# Interface changes in a minibinder against a bacterial anti-sigma factor antagonist

The target was a bacterial anti-sigma factor antagonist.

Target sequence: MEITKDSSGTIVFKGQMTVSEAESIHSRLEPLLDELIREVTLDLSEVDEIDISGLQLIFAIKKSFESEGSFRIKGISASVKECILLSGFDMLLKEVS

Starting binder sequence: SKILENFSPEAFGEELVEEMVDEMAKGLKKRSKAERKKFRAMVKKASKLMGDDYDLLVLELVEEKLEQ

All structures and binding outcomes described here were computed rather than measured.

## The N-terminal loop and the helical contacts

The first trial combined L4P and Y54W. In the binder's N-terminal loop, L4 lay against target E30 and L33, while Y54 in helix 3 had no lasting contact. In the predictions, the pair seemed strongly favorable to binding, and it became the baseline. P4 packed against target A60 and made a backbone hydrogen bond to H26, while W54 packed against and hydrogen-bonded to target Q56. Proline may have stiffened the loop and the larger indole bridged a gap, but their contributions were not separated.

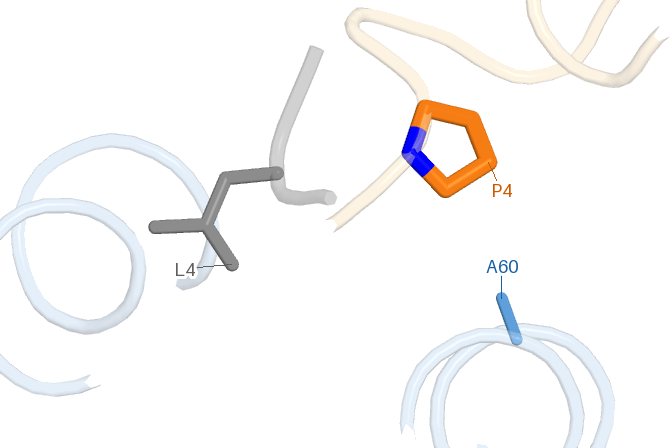
L4P near target A60, with the old binder laid onto the new pose (old side chain gray, new orange, target blue). Only one of the repeated predictions is pictured each time, with dashes for its possible hydrogen bonds; the text counts only contacts that most of the models share.

The second trial made K2R and I3L in the loop, M24Q in helix 1 and D55L in helix 3. Binder K2 contacted target L33, L36, S64 and F65, and I3 sat among target residues including L29, L33 and I61. Binder M24 met target F89, and D55 grazed target I52. This binder was predicted to outperform the baseline and replaced it. R2 gained a salt bridge to target E68 and hydrogen bonds involving I37 and S64, while L3 kept most of isoleucine's contacts. Q24 added a hydrogen bond to the target S87 backbone, and L55 packed against target I52. Both polar pairing and hydrophobic coverage plausibly contributed.

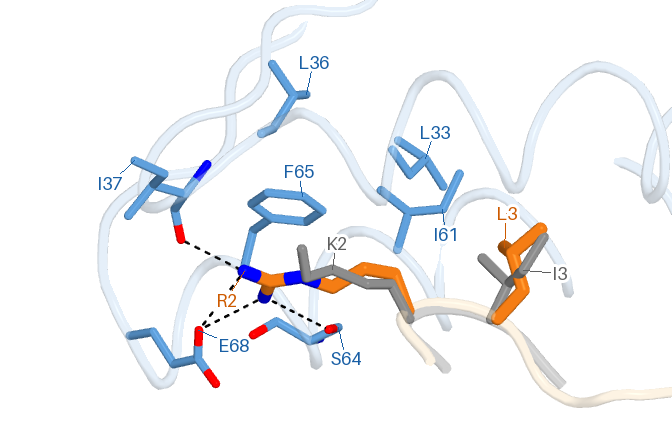
K2R and I3L beside target L33, I37, I61, S64, F65 and E68.

The third trial introduced R2Y, E5A, L28F and R31M. Binder R2 held its polar network, E5 grazed target H26, L28 covered target S87 and G88, and R31 bonded to target L85 and D90. Our calculations indicated that the set strongly disfavored complex formation. Y2 still packed against target L33 and F65, and M31 met target L86, but F28 scarcely reached the surface. Losing both arginine salt bridges was a likely cost.

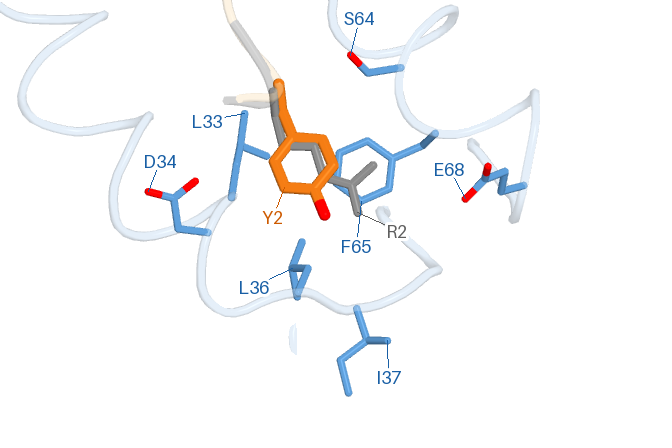
R2Y among target L33, S64, F65 and E68.

The fourth trial paired L3Q with V43L in helix 2. Binder L3 nestled among target H26, L29, E30, L33 and I61, whereas V43 only brushed target I52. The pair amounted to a large downgrade in predicted binding. Q3 merely grazed target I37, and L43 found no steady partner, suggesting that a polar amide could not replace leucine in its largely hydrophobic site.

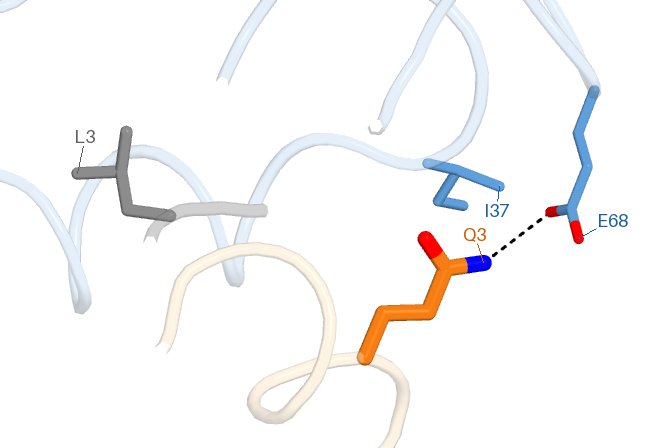
L3Q near target I37 and E68, with the old binder laid onto the new pose.

The fifth trial made R2K, G27S, L49V and W54N. Binder R2 paired with target E68, G27 skirted target G88 and D90, L49 met target V19, and W54 engaged target Q56. These changes appeared highly unfavorable to modelled binding. S27 gained a hydrogen bond to the target G88 backbone, but K2 lacked the salt bridge, and V49 and N54 lost steady contact, probably through shorter reach.

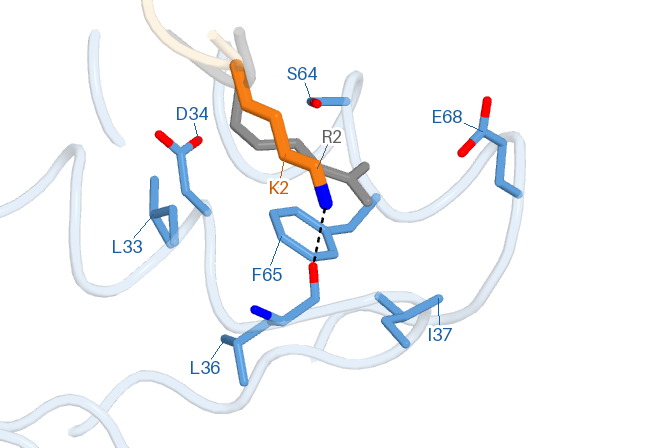
R2K beside target L36, S64, F65 and E68.

The sixth trial combined L3S, F7L, K38W and V58Q. Binder L3 filled its hydrophobic site, and F7 rested on target A22, S53 and L57. Binder K38 and V58 grazed target L86 and Q56, respectively. This variant was predicted to underperform the baseline by a wide margin. S3 hydrogen-bonded to target D34, L7 shifted toward target H26 and E30, and W38 packed against target L86. These gains apparently could not offset the rearranged loop packing.

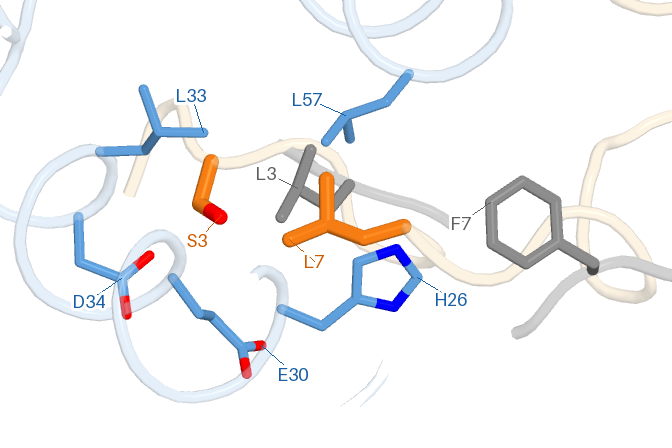
L3S and F7L near target H26, E30, L33, D34 and L57, with the old binder laid onto the new pose.

## The helices facing target L86 to F89

The seventh trial tested E35L and V58I, at binder positions that lightly touched target L86 and Q56, respectively. The calculations indicated that the pair disfavored complex formation. Neither new side chain made closer contact. Binder R2 lost its bonds to target S64 and E68, a distant effect that the local contacts did not explain.

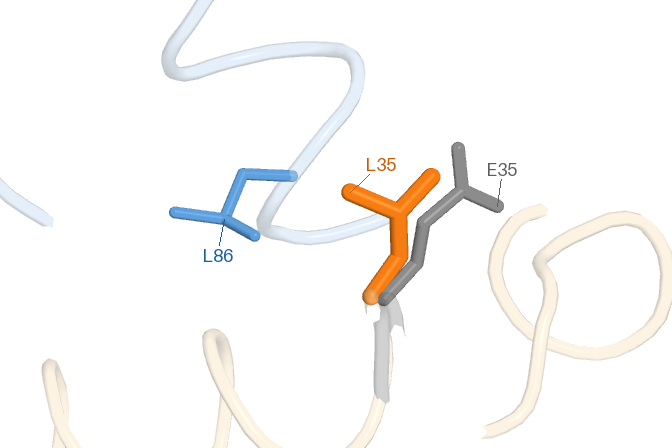
E35L beside target L86.

The eighth trial placed E19T, Q24I, G27H and L28N in helix 1. Binder E19 formed a salt bridge with target K63, while Q24, G27 and L28 lined the target stretch from S87 to D90. The set represented a large computed downgrade to binding. No reliable pose emerged, so blaming the removal of a salt bridge and a hydrogen bond remained conjecture.

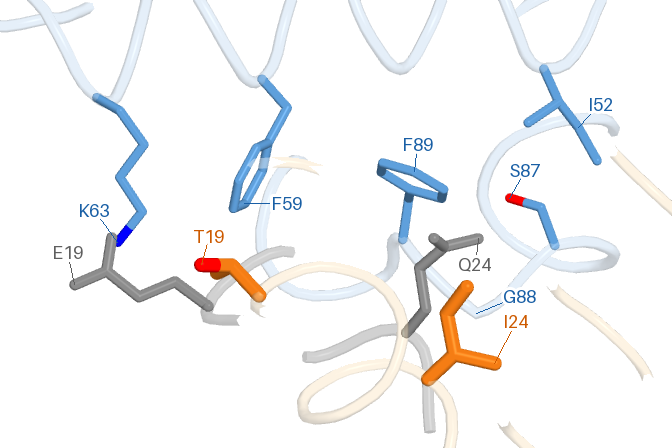
Q24I and E19T with target F59, K63, S87 and F89.

## The loop and the surface around target Q56

The ninth trial made P4T and F7N. Binder P4 touched target H26 and A60, and F7 covered target A22, S53 and L57. In the baseline, these changes seemed unfavorable to predicted binding. T4 kept the backbone hydrogen bond but lost target A60, and N7 only skimmed target A22. Reduced nonpolar packing was the likely cause.

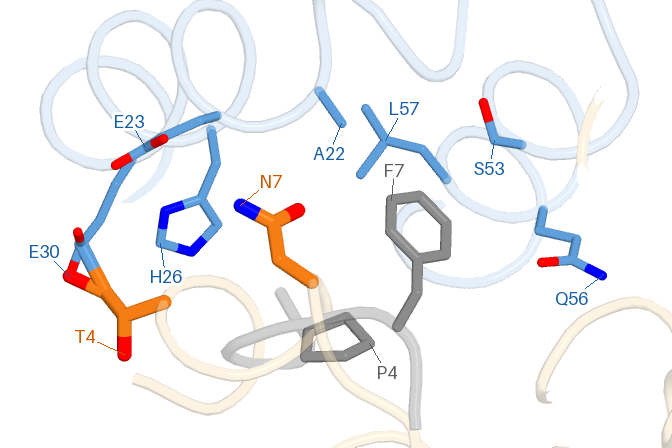
F7N and P4T near target A22, H26, S53 and L57.

The tenth trial restored starting residues through R2K, Q24M, W54Y and L55D. The baseline side chains engaged target E68, S87, Q56 and I52, respectively. The resulting binder fell far short of the baseline in the predictions. K2 lost the salt bridge, M24 kept only its packing on target F89, and Y54 and D55 made marginal contact. This supported the joint value of the replaced residues without singling one out.

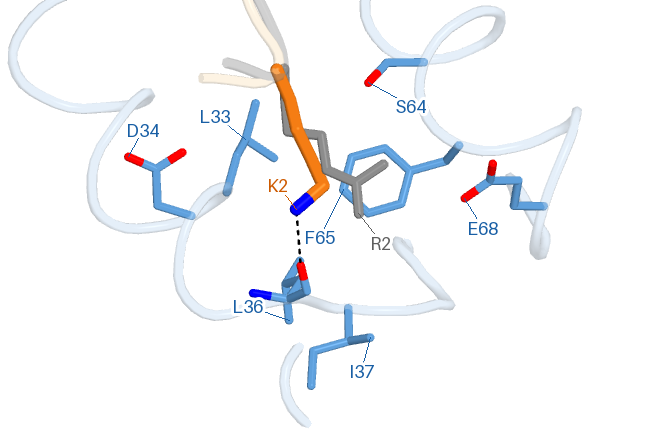
R2K with target L33, L36, F65 and E68.

The eleventh trial paired S1N with M20V. Binder S1 hydrogen-bonded to target E30, and M20 in helix 1 lay across target Q56, F59 and F89. By our calculations, the pair strongly disfavored complex formation. N1 kept the hydrogen bond, but V20 no longer reached target F89, and binder R2 lost bonds to target S64. Valine was probably too short to span both aromatic rings.

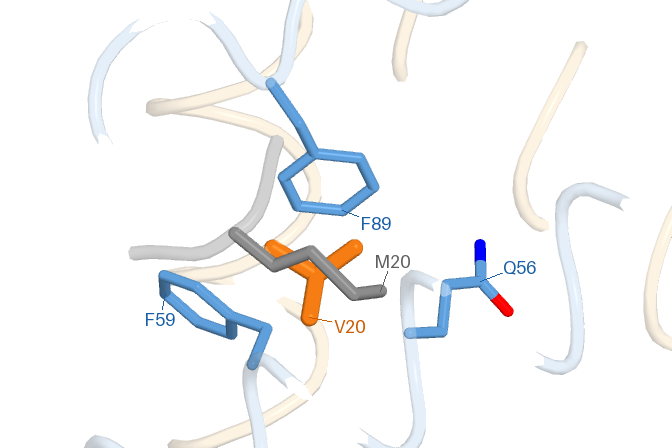
M20V against target Q56, F59 and F89.

The twelfth trial introduced S1G and E5D, where binder S1 bonded to target E30 and E5 brushed target H26. The pair was best regarded as a downgrade to expected binding. D5 remained peripheral, and G1 lost the hydrogen bond. Glycine may also have loosened the terminus, since neighboring R2 lost bonds to target S64.

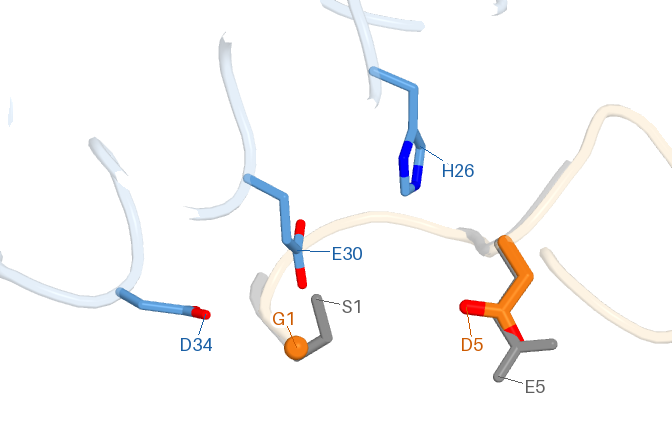
S1G and E5D near target H26, E30 and D34.

The thirteenth trial tested F7Y and L16M. Binder F7 contacted target A22, S53 and L57, while L16 in helix 1 met target F59, A60 and K63. The changes seemed inconsequential for predicted binding and were not kept. Y7 packed against target S53 and hydrogen-bonded to its backbone, perhaps compensating for lost packing, and M16 preserved leucine's contacts.

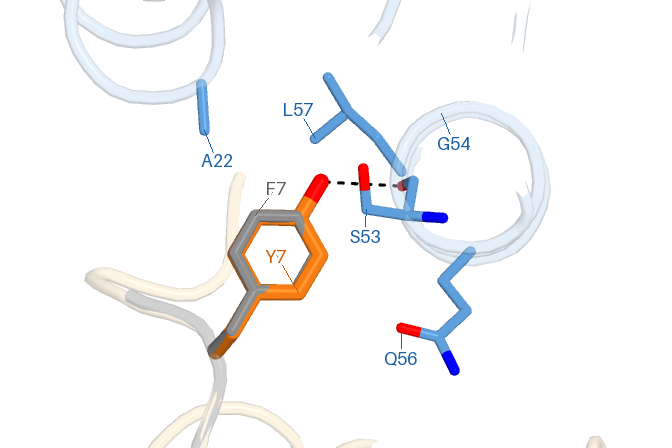
F7Y beside target A22, S53 and L57.

The fourteenth trial combined P4E, E35R, M50I and V58T. Binder P4 engaged target H26 and A60, M50 met target V19, and E35 and V58 lay at the margins. This binder was computed to perform far below the baseline. I50 retained its contact, R35 stayed peripheral, and T58 hydrogen-bonded to target Q56. E4, however, sat close to target E30, suggesting charge repulsion on top of the loss of proline's contacts.

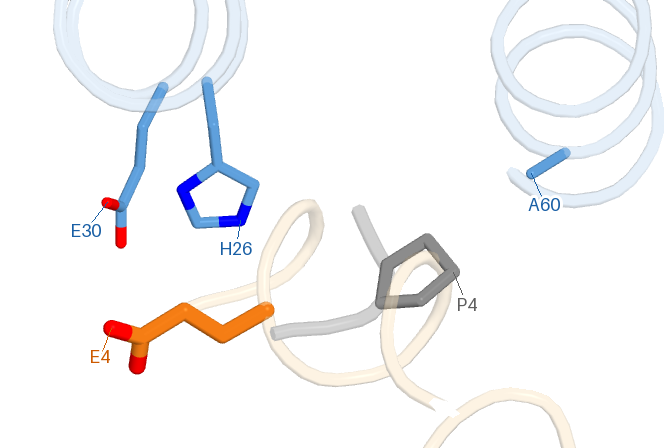
P4E near target H26, E30 and A60.

## The surfaces around target D90 and V19

The fifteenth trial made L28F and K30Q in helix 1. Binder L28 covered target S87 and G88, and K30 formed a salt bridge with target D90. Our calculations indicated that the pair disfavored association. F28 packed only against target S87, and neutral Q30 hardly touched target D90. The lost charge pair, a poorer fit of the ring, or both could have been responsible.

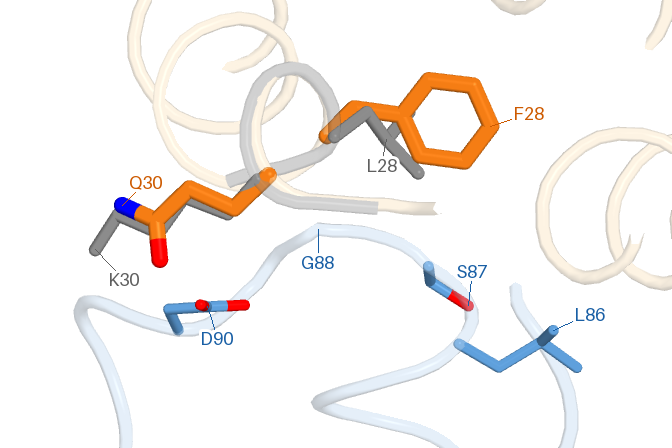
L28F and K30Q beside target S87, G88 and D90.

The sixteenth trial placed K38L and A46V in helix 2. Binder K38 grazed target L86, and A46 lay loosely near target V19, D51 and I52. The pair could be considered neutral for modelled binding, and the baseline stood. L38 remained marginal, while V46 packed against target V19 and D51, a gain possibly cancelled by binder F39 losing target I52.

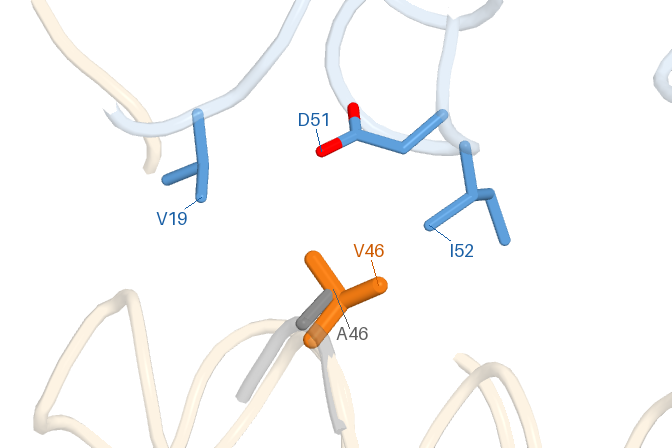
A46V among target V19, D51 and I52.

The seventeenth trial introduced E5D, E19Q, E23K and K30R. Binder E5 brushed target H26, E19 and K30 paired with target K63 and D90, and E23 rested on target F59 and M91. The set appeared strongly unfavorable to predicted binding. The binder could not be placed with confidence, so no contacts explained the result, although a more positive helix 1 may have suited target K63 poorly.

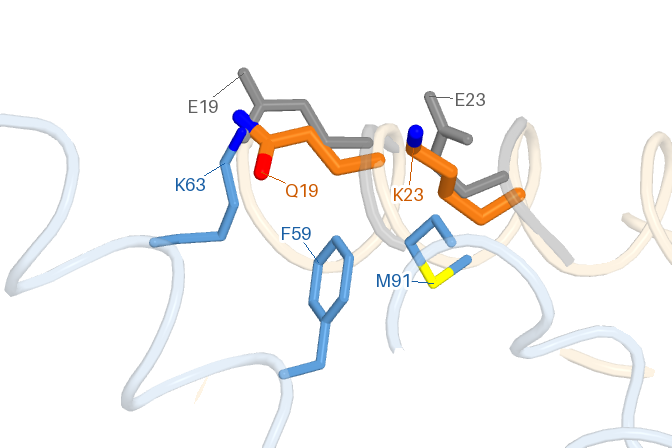
E23K and E19Q near target F59, K63 and M91, with the variant laid onto the earlier design's pose.

## The whole interface

The best design was that of the second trial, carrying K2R, I3L, L4P, M24Q, Y54W and D55L. It was predicted to bind far better than the start, with a confidently modelled interface.

Final binder sequence: SRLPENFSPEAFGEELVEEMVDEQAKGLKKRSKAERKKFRAMVKKASKLMGDDWLLLVLELVEEKLEQ

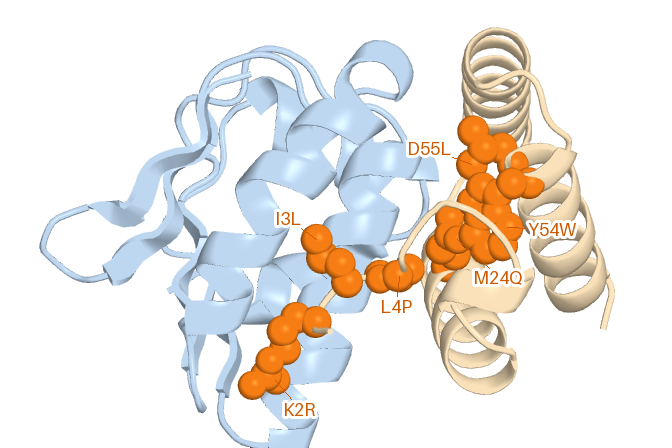
The final complex, with the target pale blue, the binder pale orange and side chains that differ from the start as orange spheres.

The predictions favored a closely fitted N-terminal loop: a hydrogen-bonding residue at binder position 1 for target E30, arginine at 2 for target S64 and E68, leucine at 3 for target L29, L33 and I61, proline at 4, and an aromatic ring at 7. Along helix 1, they favored long nonpolar side chains at 16 and 20 over the target F59 and F89 surface, with glutamine at 24 and leucine at 28 against target S87. Complementary charges flanked this patch, with binder E19 facing target K63, and binder K30 and R31 facing target D90. Helix 2 supplied nonpolar cover for target V19, I52 and L86, while in helix 3 tryptophan at 54 and leucine at 55 suited target Q56 and I52.

The predictions disfavored variants with polar residues at binder position 3, an acid at 4, shorter side chains at 20 or 54, or broken salt bridges, and extra hydrophobic bulk at the margins brought no gain. Because every trial combined changes, these preferences for individual positions remained inferences.